# Redesigning a nanobody against a YueH family protein

The target was a YueH family protein from Salinicoccus, or possibly one domain of it.

Target sequence: MFQTTSSIEGQSMPVFIQEAHSRGTFIISLPDIHFSIEYPQSLTSEEQIETLVLHLFSMMDENQAEAVARDIVHAISRK

Starting nanobody, numbered sequentially along the chain: QVQLVESGGGLVQAGGSLRLSCGASGTTFSIDYTGWYRQASGKQRELVASILNPGRRRYADSVKGRFTISRDNAKNTVYLQMNSLKPEDTAVYYCKALTDVNNTVYEYWGQGTQVTVSS

The two are predicted to dock like this:
Amino acid sequence: MFQTTSSIEGQSMPVFIQEAHSRGTFIISLPDIHFSIEYPQSLTSEEQIETLVLHLFSMMDENQAEAVARDIVHAISRK
Amino acid sequence: QVQLVESGGGLVQAGGSLRLSCGASGTTFSIDYTGWYRQASGKQRELVASILNPGRRRYADSVKGRFTISRDNAKNTVYLQMNSLKPEDTAVYYCKALTDVNNTVYEYWGQGTQVTVSS
């Protein structure tokens, strides 16, 4: 498990990223907004972004959801 | 189990058109993402177009303006309309779906359909 941060409406929020090796998935958590999702590590970066955007839509506007999704996926890619 | 079945591939002359279909069966929950991918012989599989809910679509630069992705919810089918086809569009085309069950995402692939564009 590792963490990064992302900005939502000018506020820095922790993002926790866990690799579930037995399932071959990532688990992504933003506890400050009660968000969690699990998806396959085999997804491309673009698929990960689209998956995250879809699930963040209910919590923020699309532009913010995309920015948060890109922060998460970039953190995974640089690890 | 979700099953994806592609159809609509075949042989077409350069400048022609084809419409690929990706039908989904065996699901009681919505498919939120469908992507069309292609793999030419000896090359890596690449994204061609994707649709995330009816309002969010993406295209590879090489197909923008020529290909259109769309969804028919009544038929649970996603289409790829391919116009102005070029020989470099020759590939096996695959559809891929992502589903969500209780905030866990699963991926499913179709079997692929061959598209051959003759010069």
């Amino acid at each position: 498990m590792f963490q990064t941060t992302s900005s939502i409406e000018g506020q820095s929020m922790p993002v926790f990223i866990q690799e579930a090796h037995s399932r071959g998935t990532f688990i992504i958590s933003l506890p400050d907004i009660h968000f969690s999702i699990e998806y396959p590590q085999s997804l491309t970066s673009e698929e990960q972004i689209e998956t995250l955007v879809l699930h963040l839509f209910s919590m923020m506007d699309e532009n913010q959801a995309e920015a948060v999704a890109r922060d998460i996926v970039h953190a995974i890619s640089r690890k | 189990q979700v099953q994806l079945v592609e159809s609509g591939g075949g042989l077409v002359q350069a400048g022609g058109s084809l419409r690929l279909s990706c039908g989904a069966s065996g699901t009681t929950f919505s498919i939120d993402y469908t992507g069309w991918y292609r793999q030419a012989s000896g090359k890596q599989r690449e994204l061609v177009a994707s649709i995330l809910n009816p309002g969010r679509r993406r295209y590879a630069d090489s197909v923008k303006g020529r290909f259109t992705i769309s969804r028919d919810n009544a038929k649970n089918t996603v289409y790829l309309q391919m116009n102005s086809l070029k020989p470099e569009d020759t590939a096996v085309y695959y559809c891929k779906a992502l589903t969500d069950v209780n905030n866990t995402v699963y991926e499913y692939w179709g079997q692929g359909t061959q598209v051959t564009v003759s010069s």

All structures here were computed, and each outcome is a prediction about binding rather than a measurement.

## CDR1, CDR2 and the target's helical face

The first design combined Y33I and R56S and scored about level with the start, which remained the best design so far. The binder's Tyr33, in CDR1, had rested against target Glu47 and Glu50. Arg56, in CDR2, had touched Val53 and formed salt bridges with Glu50, Glu62 and Glu66. Neither shorter replacement kept a lasting contact. A new hydrogen bond from binder Thr34 to target Glu47 may have compensated in part, but the contacts did not fully explain the tie.

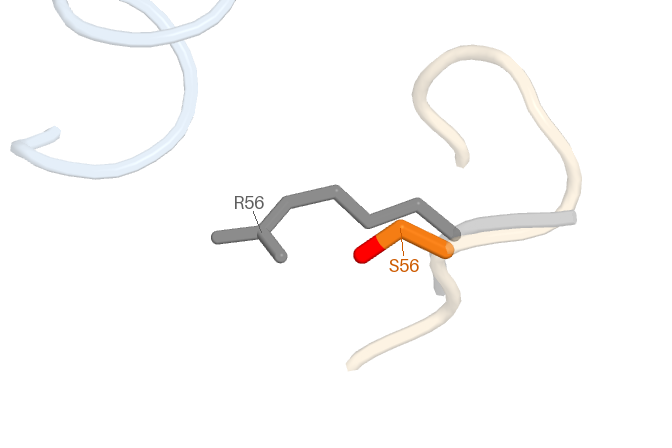
R56S, with the old binder overlaid on the new pose and no target residue near enough to draw; close-ups show old side chains in gray, new ones in orange and target residues in blue. Each close-up shows one of several predicted models, with close polar atoms joined by dashes; the text goes by what most predictions agree on, which may be fewer bonds.

Y33W alone scored above the start, making this the best design so far. Tryptophan lay against the same target residues as tyrosine, Glu47 and Glu50. Glutamate has a nonpolar stem beneath its charged tip, and the broader ring may have covered those stems better. That gain came even though binder Arg58 lost its salt bridge to target Glu46 and binder Asn103 its hydrogen bond to the target's Ser36 backbone.

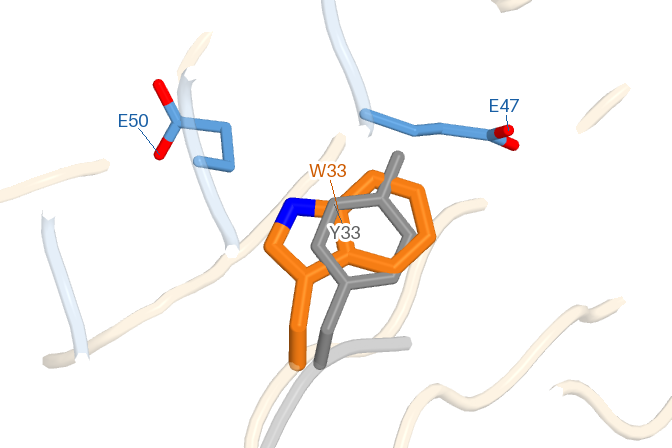
Y33W beside target Glu47 and Glu50.

A design with D32I, W33R, R56Y and L98W scored far below the best design so far. The swaps removed the Trp33 ring and the charge of Arg56, while altering binder Asp32, beside target Leu54, and Leu98, beside target Leu43. No reliable complex emerged, so there were no new contacts to interpret and no single swap to blame.

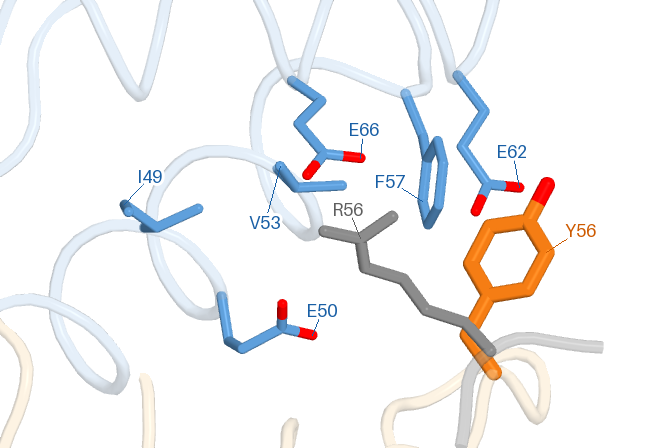
R56Y overlaid on the earlier design's pose, near target Glu50, Val53, Glu62 and Glu66.

## Charged and polar positions in CDR2 and CDR3

R58Y, K96Y, D100I and T104E together also scored far below the Trp33 design. Binder Arg58 and Lys96 had formed salt bridges with target Glu66 and Glu47, respectively, while Asp100 had touched target His55 and Thr104 target Glu38. The variant's placement was too uncertain to read. Removing positive charges and adding a glutamate near Glu38 plausibly suited this acidic surface poorly.

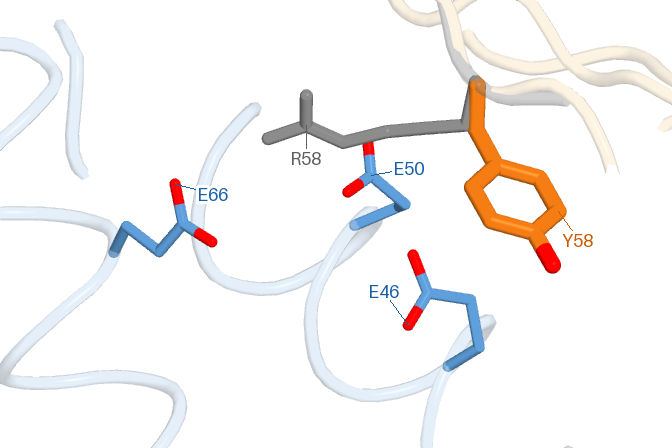
R58Y overlaid on the earlier design's pose, with target Glu46, Glu50 and Glu66.

Pairing R56M with N103D gave a score far below the best design so far. Binder Met56 still reached target Glu62 but could not form arginine's salt bridges, and binder Arg58 lost its own to Glu66. In CDR3, Asp103 kept the backbone hydrogen bond to target Glu38 while bringing negative charge close to it. Since the first design had given up Arg56 without an overall penalty, that loss alone was an incomplete explanation.

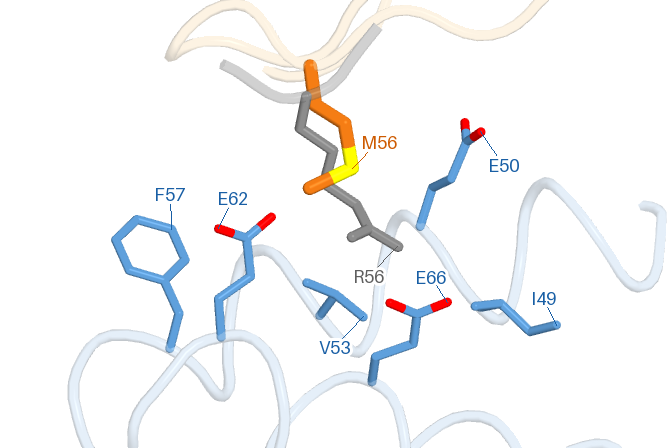
R56M among target Glu50, Val53, Phe57, Glu62 and Glu66.

With W33K and E107M, the design fell far below the best so far. Lysine replaced the ring that had covered target Glu47 and Glu50. Methionine replaced binder Glu107, which had lain along the target's loop at Pro40 and Leu43 and hydrogen-bonded to Ser42. No dependable binding position was found, leaving it unclear which loss mattered more.

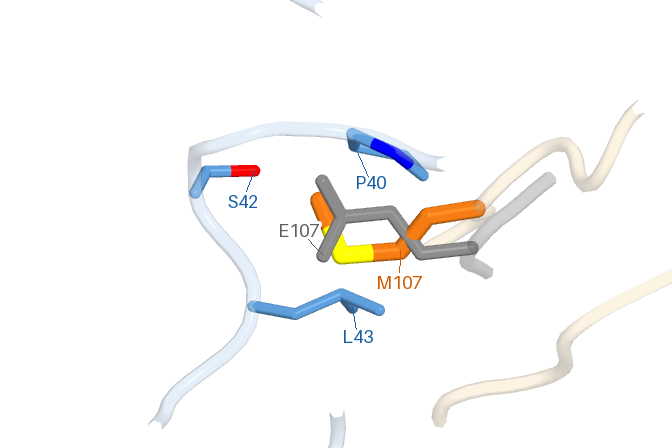
E107M near target Pro40, Ser42 and Leu43.

## CDR3 between the target's helix and strand

D100Q on its own probably scored below the best design so far and was not kept. Binder Asp100 had leaned against target His55, and glutamine preserved that contact while adding a hydrogen bond. The contacts therefore offered no explanation for a decline; an extra modelled hydrogen bond did not guarantee a better design.

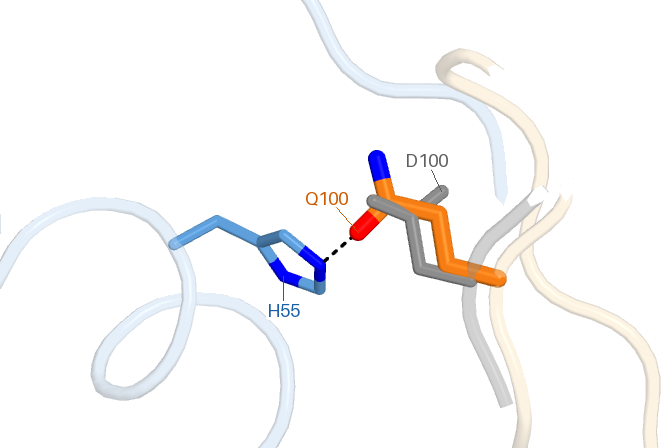
D100Q next to target His55.

Another swap at that position, D100Y, scored below the Trp33 design. The ring touched target Ile37 as well as His55, and binder Asp32 gained a hydrogen bond to His55. However, binder Arg56 no longer nestled against target Glu50 and Val53. A larger side chain here may have nudged the nanobody out of its earlier fit.

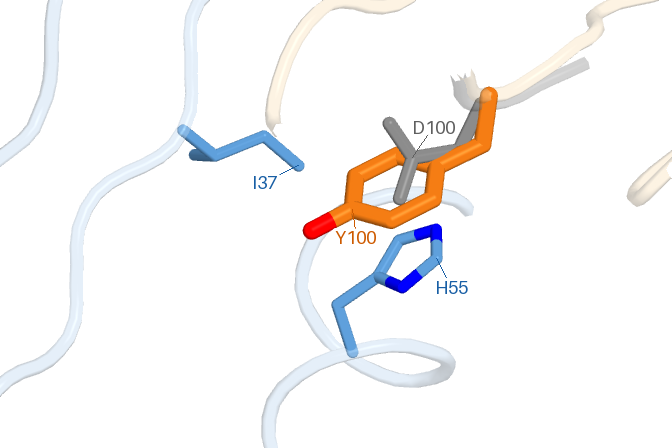
D100Y with target Ile37 and His55.

The single swap V105R scored far below the best design so far. Binder Val105 had sat against target Ile37, Tyr39 and Pro40, its backbone hydrogen-bonded to Glu38 on the target's strand. Arginine kept the backbone bond and the Tyr39 contact and hydrogen-bonded to Thr51, but lost Ile37 and Pro40. Binder Asp100 also came away from target His55. This largely nonpolar niche seemed better suited to a compact hydrophobic residue than to a long, charged one.

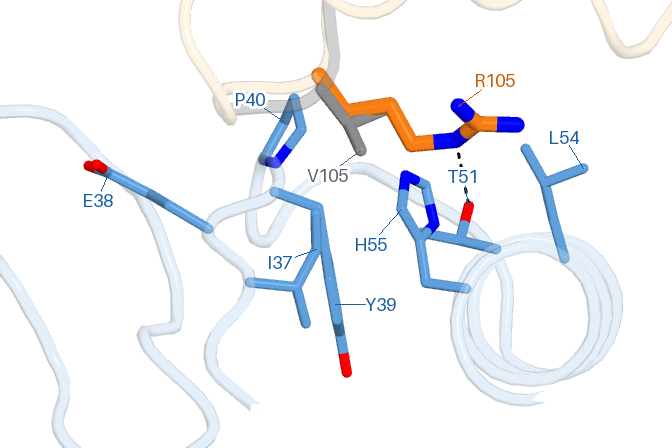
V105R among target Ile37, Glu38, Tyr39, Pro40 and Thr51.

## Around target Leu54 and His55

Combining D32I, W33L, R56V and N103T left the design far below the best so far. Binder Ile32 only grazed target Leu54, and Leu33 and Val56 made no persistent contact, although Thr103 preserved the backbone bond to target Glu38. Binder Leu52 also lost Leu54, and Arg58 exchanged Glu66 for Glu46. Reduced coverage of the helix may have contributed, though the first design had tolerated similar shortening at positions 33 and 56.

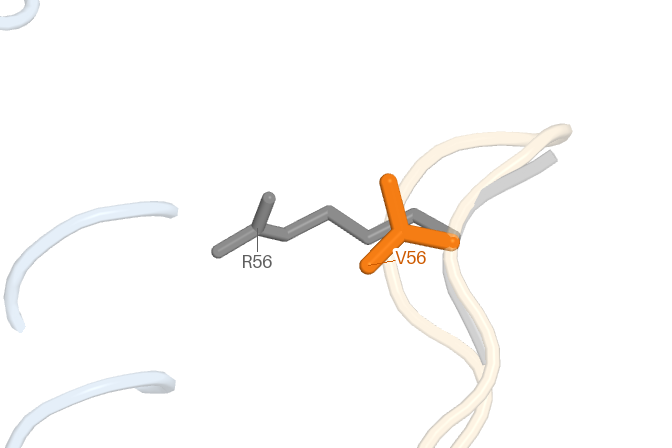
R56V, with the old binder overlaid on the new pose and no target residue close enough to appear.

A design carrying D32I, P54F, D100S and T104I scored above the Trp33 design and became the best so far. Binder Pro54 had made no lasting contact, whereas Phe54 reached target Leu54. Ile32 met that same leucine, offering a nonpolar partner in place of aspartate. Ser100 hydrogen-bonded to target His55, and Ile104 only brushed Glu38.

Elsewhere, binder Asn103 regained its bond to the target's Ser36 backbone and touched Ile37. The Trp33 contact with target Glu50 became a hydrogen bond, while Arg56 let go of Glu50. Better hydrophobic cover around Leu54 was a plausible reason for the gain, but the swaps were carried forward together and none could be credited separately.

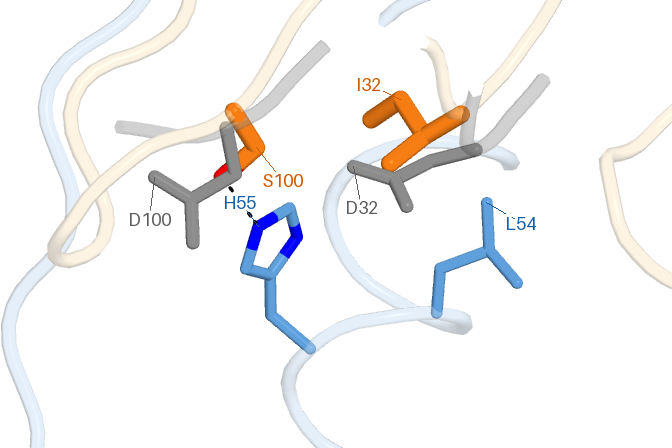
D32I and D100S with target Leu54 and His55.

## CDR3 along the target's strand and loop

R56N with V105N scored far below the new best design. Binder Arg56 had formed a salt bridge to target Glu62, and Val105 had filled the space among target Ile37, Tyr39, Pro40 and Thr51. The complex could not be modelled with confidence. A polar side chain at 105 may again have been a poor match, although the accompanying swap prevented a firm conclusion.

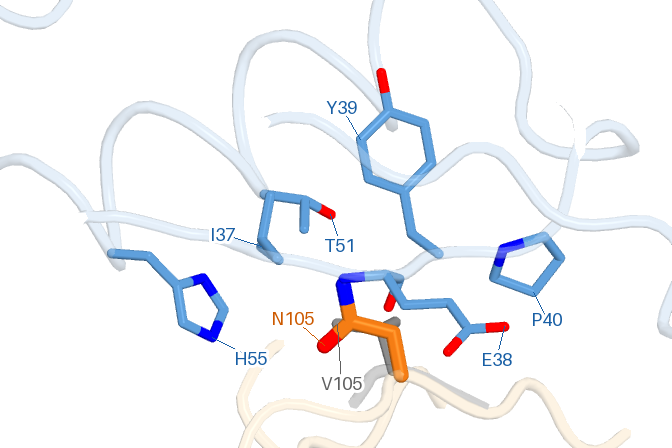
V105N overlaid on the earlier design's pose, near target Ile37, Tyr39, Pro40 and Thr51.

The pair N103H and E107L came in below the best design so far. Binder His103 kept asparagine's contacts with target Ser36, Ile37 and Glu38 and added Phe35 and His55. Leu107, however, lost glutamate's hydrogen bond to target Ser42 and only skimmed the loop, while binder Val105 lost Thr51. These losses may have outweighed the histidine's wider reach.

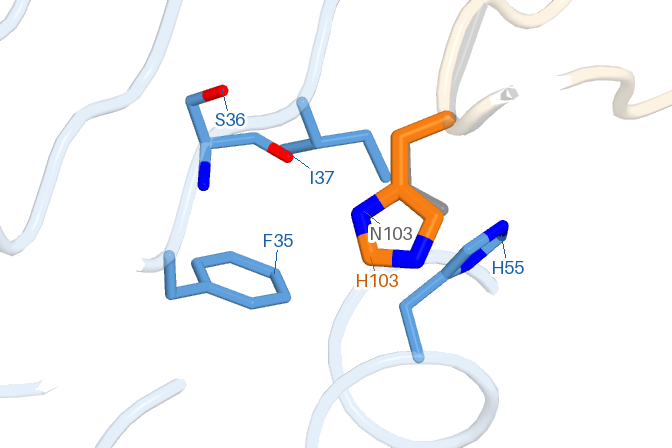
N103H beside target Phe35, Ser36, Ile37 and His55.

Y106S and E107T likewise scored below the best design so far. Binder position 106 had only slight contact with target Pro40, as either tyrosine or serine. Thr107 made faint contact with Pro40 and Leu43 and lacked the bond to Ser42. Although polar, threonine was probably too short to replace glutamate here.

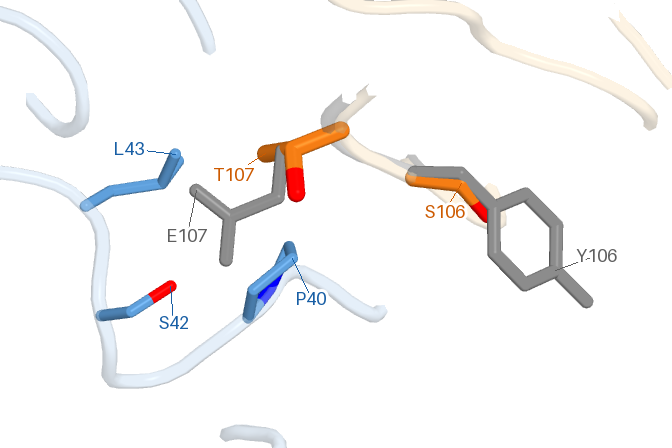
E107T and Y106S near target Pro40, Ser42 and Leu43.

## CDR2 and CDR3 along the helix

L52N together with Y106D scored above the best design so far and took its place. Binder Asn52 kept leucine's contact with target Leu54 and added a hydrogen bond to Glu50, while Trp33 returned from bonding with Glu50 to resting against it. Asp106 remained at the fringe of target Pro40. An amide of roughly leucine's size could suit this boundary between nonpolar and acidic surface, though neither swap was tried alone.

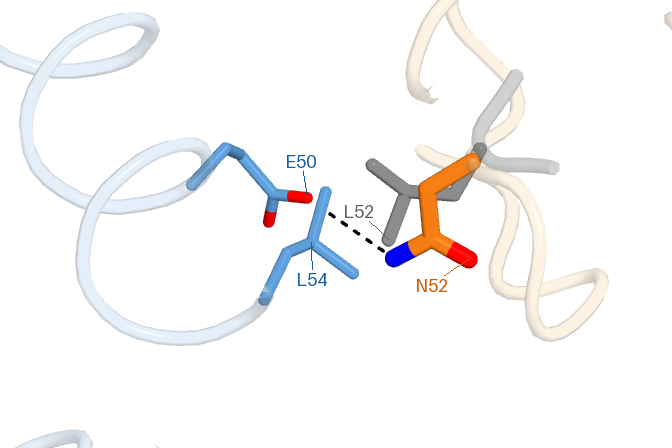
L52N with target Glu50 and Leu54.

A design with F54Y and S100I scored below that new best. Binder Phe54 had by then been touching both Leu54 and Phe57 of the target, whereas Tyr54 retained only Leu54. Ile100 lay against target Ile37 and His55 but could not make serine's hydrogen bond. Binder Asn103 bonded to His55 instead, giving up Ser36 and Ile37. Either the tyrosine's hydroxyl or the bulkier residue at 100 may have disturbed the fit.

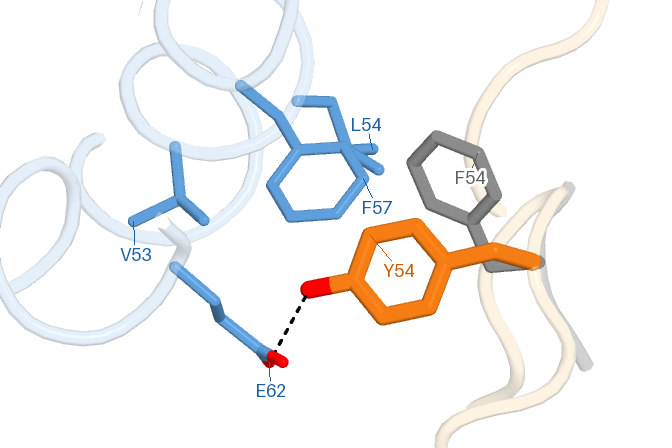
F54Y near target Val53, Leu54, Phe57 and Glu62.

## The complete interface

The best design overall carried D32I, Y33W, L52N, P54F, D100S, T104I and Y106D. It scored far above the start, and its interface was predicted with confidence.

Final sequence: QVQLVESGGGLVQAGGSLRLSCGASGTTFSIIWTGWYRQASGKQRELVASINNFGRRRYADSVKGRFTISRDNAKNTVYLQMNSLKPEDTAVYYCKALTSVNNIVDEYWGQGTQVTVSS

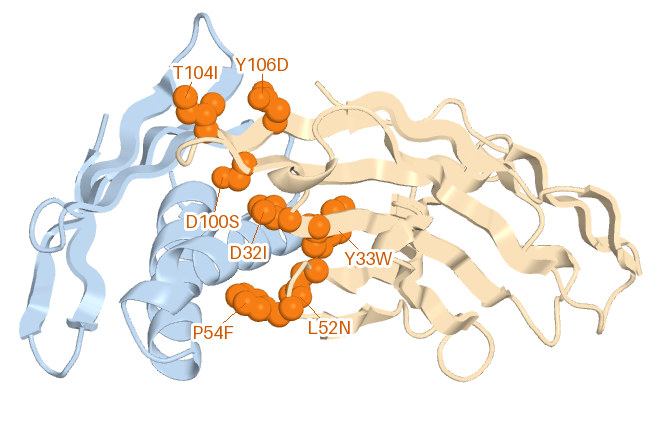
The final complex, with the target in pale blue, the binder in pale orange and side chains that differ from the start as orange spheres.

On the target's helical face, the predictions favored a broad ring, binder Trp33, over Glu47 and Glu50. They also favored a combination of hydrophobic Ile32 and Phe54 around target Leu54, with Phe54 extending to Phe57 and polar Asn52 reaching Glu50. Binder Arg56, Arg58 and Lys96 supplied positive charge to target Glu62, Glu50 and Glu47, respectively, and framework Tyr37 hydrogen-bonded to Glu47. Their individual importance was not established.

In CDR3, the predictions favored backbone pairing of binder Asn103 and Val105 with target Glu38, a compact hydrophobic side chain at 105, a small polar one at 100 facing target His55, and a glutamate at 107 long enough to reach target Ser42. They argued most clearly against arginine at 105 and tyrosine at 100. Less conclusively, because other swaps came along, they argued against losing the ring at 33, removing the hydrogen bond at 107, or stripping several positive charges from opposite the target's glutamates.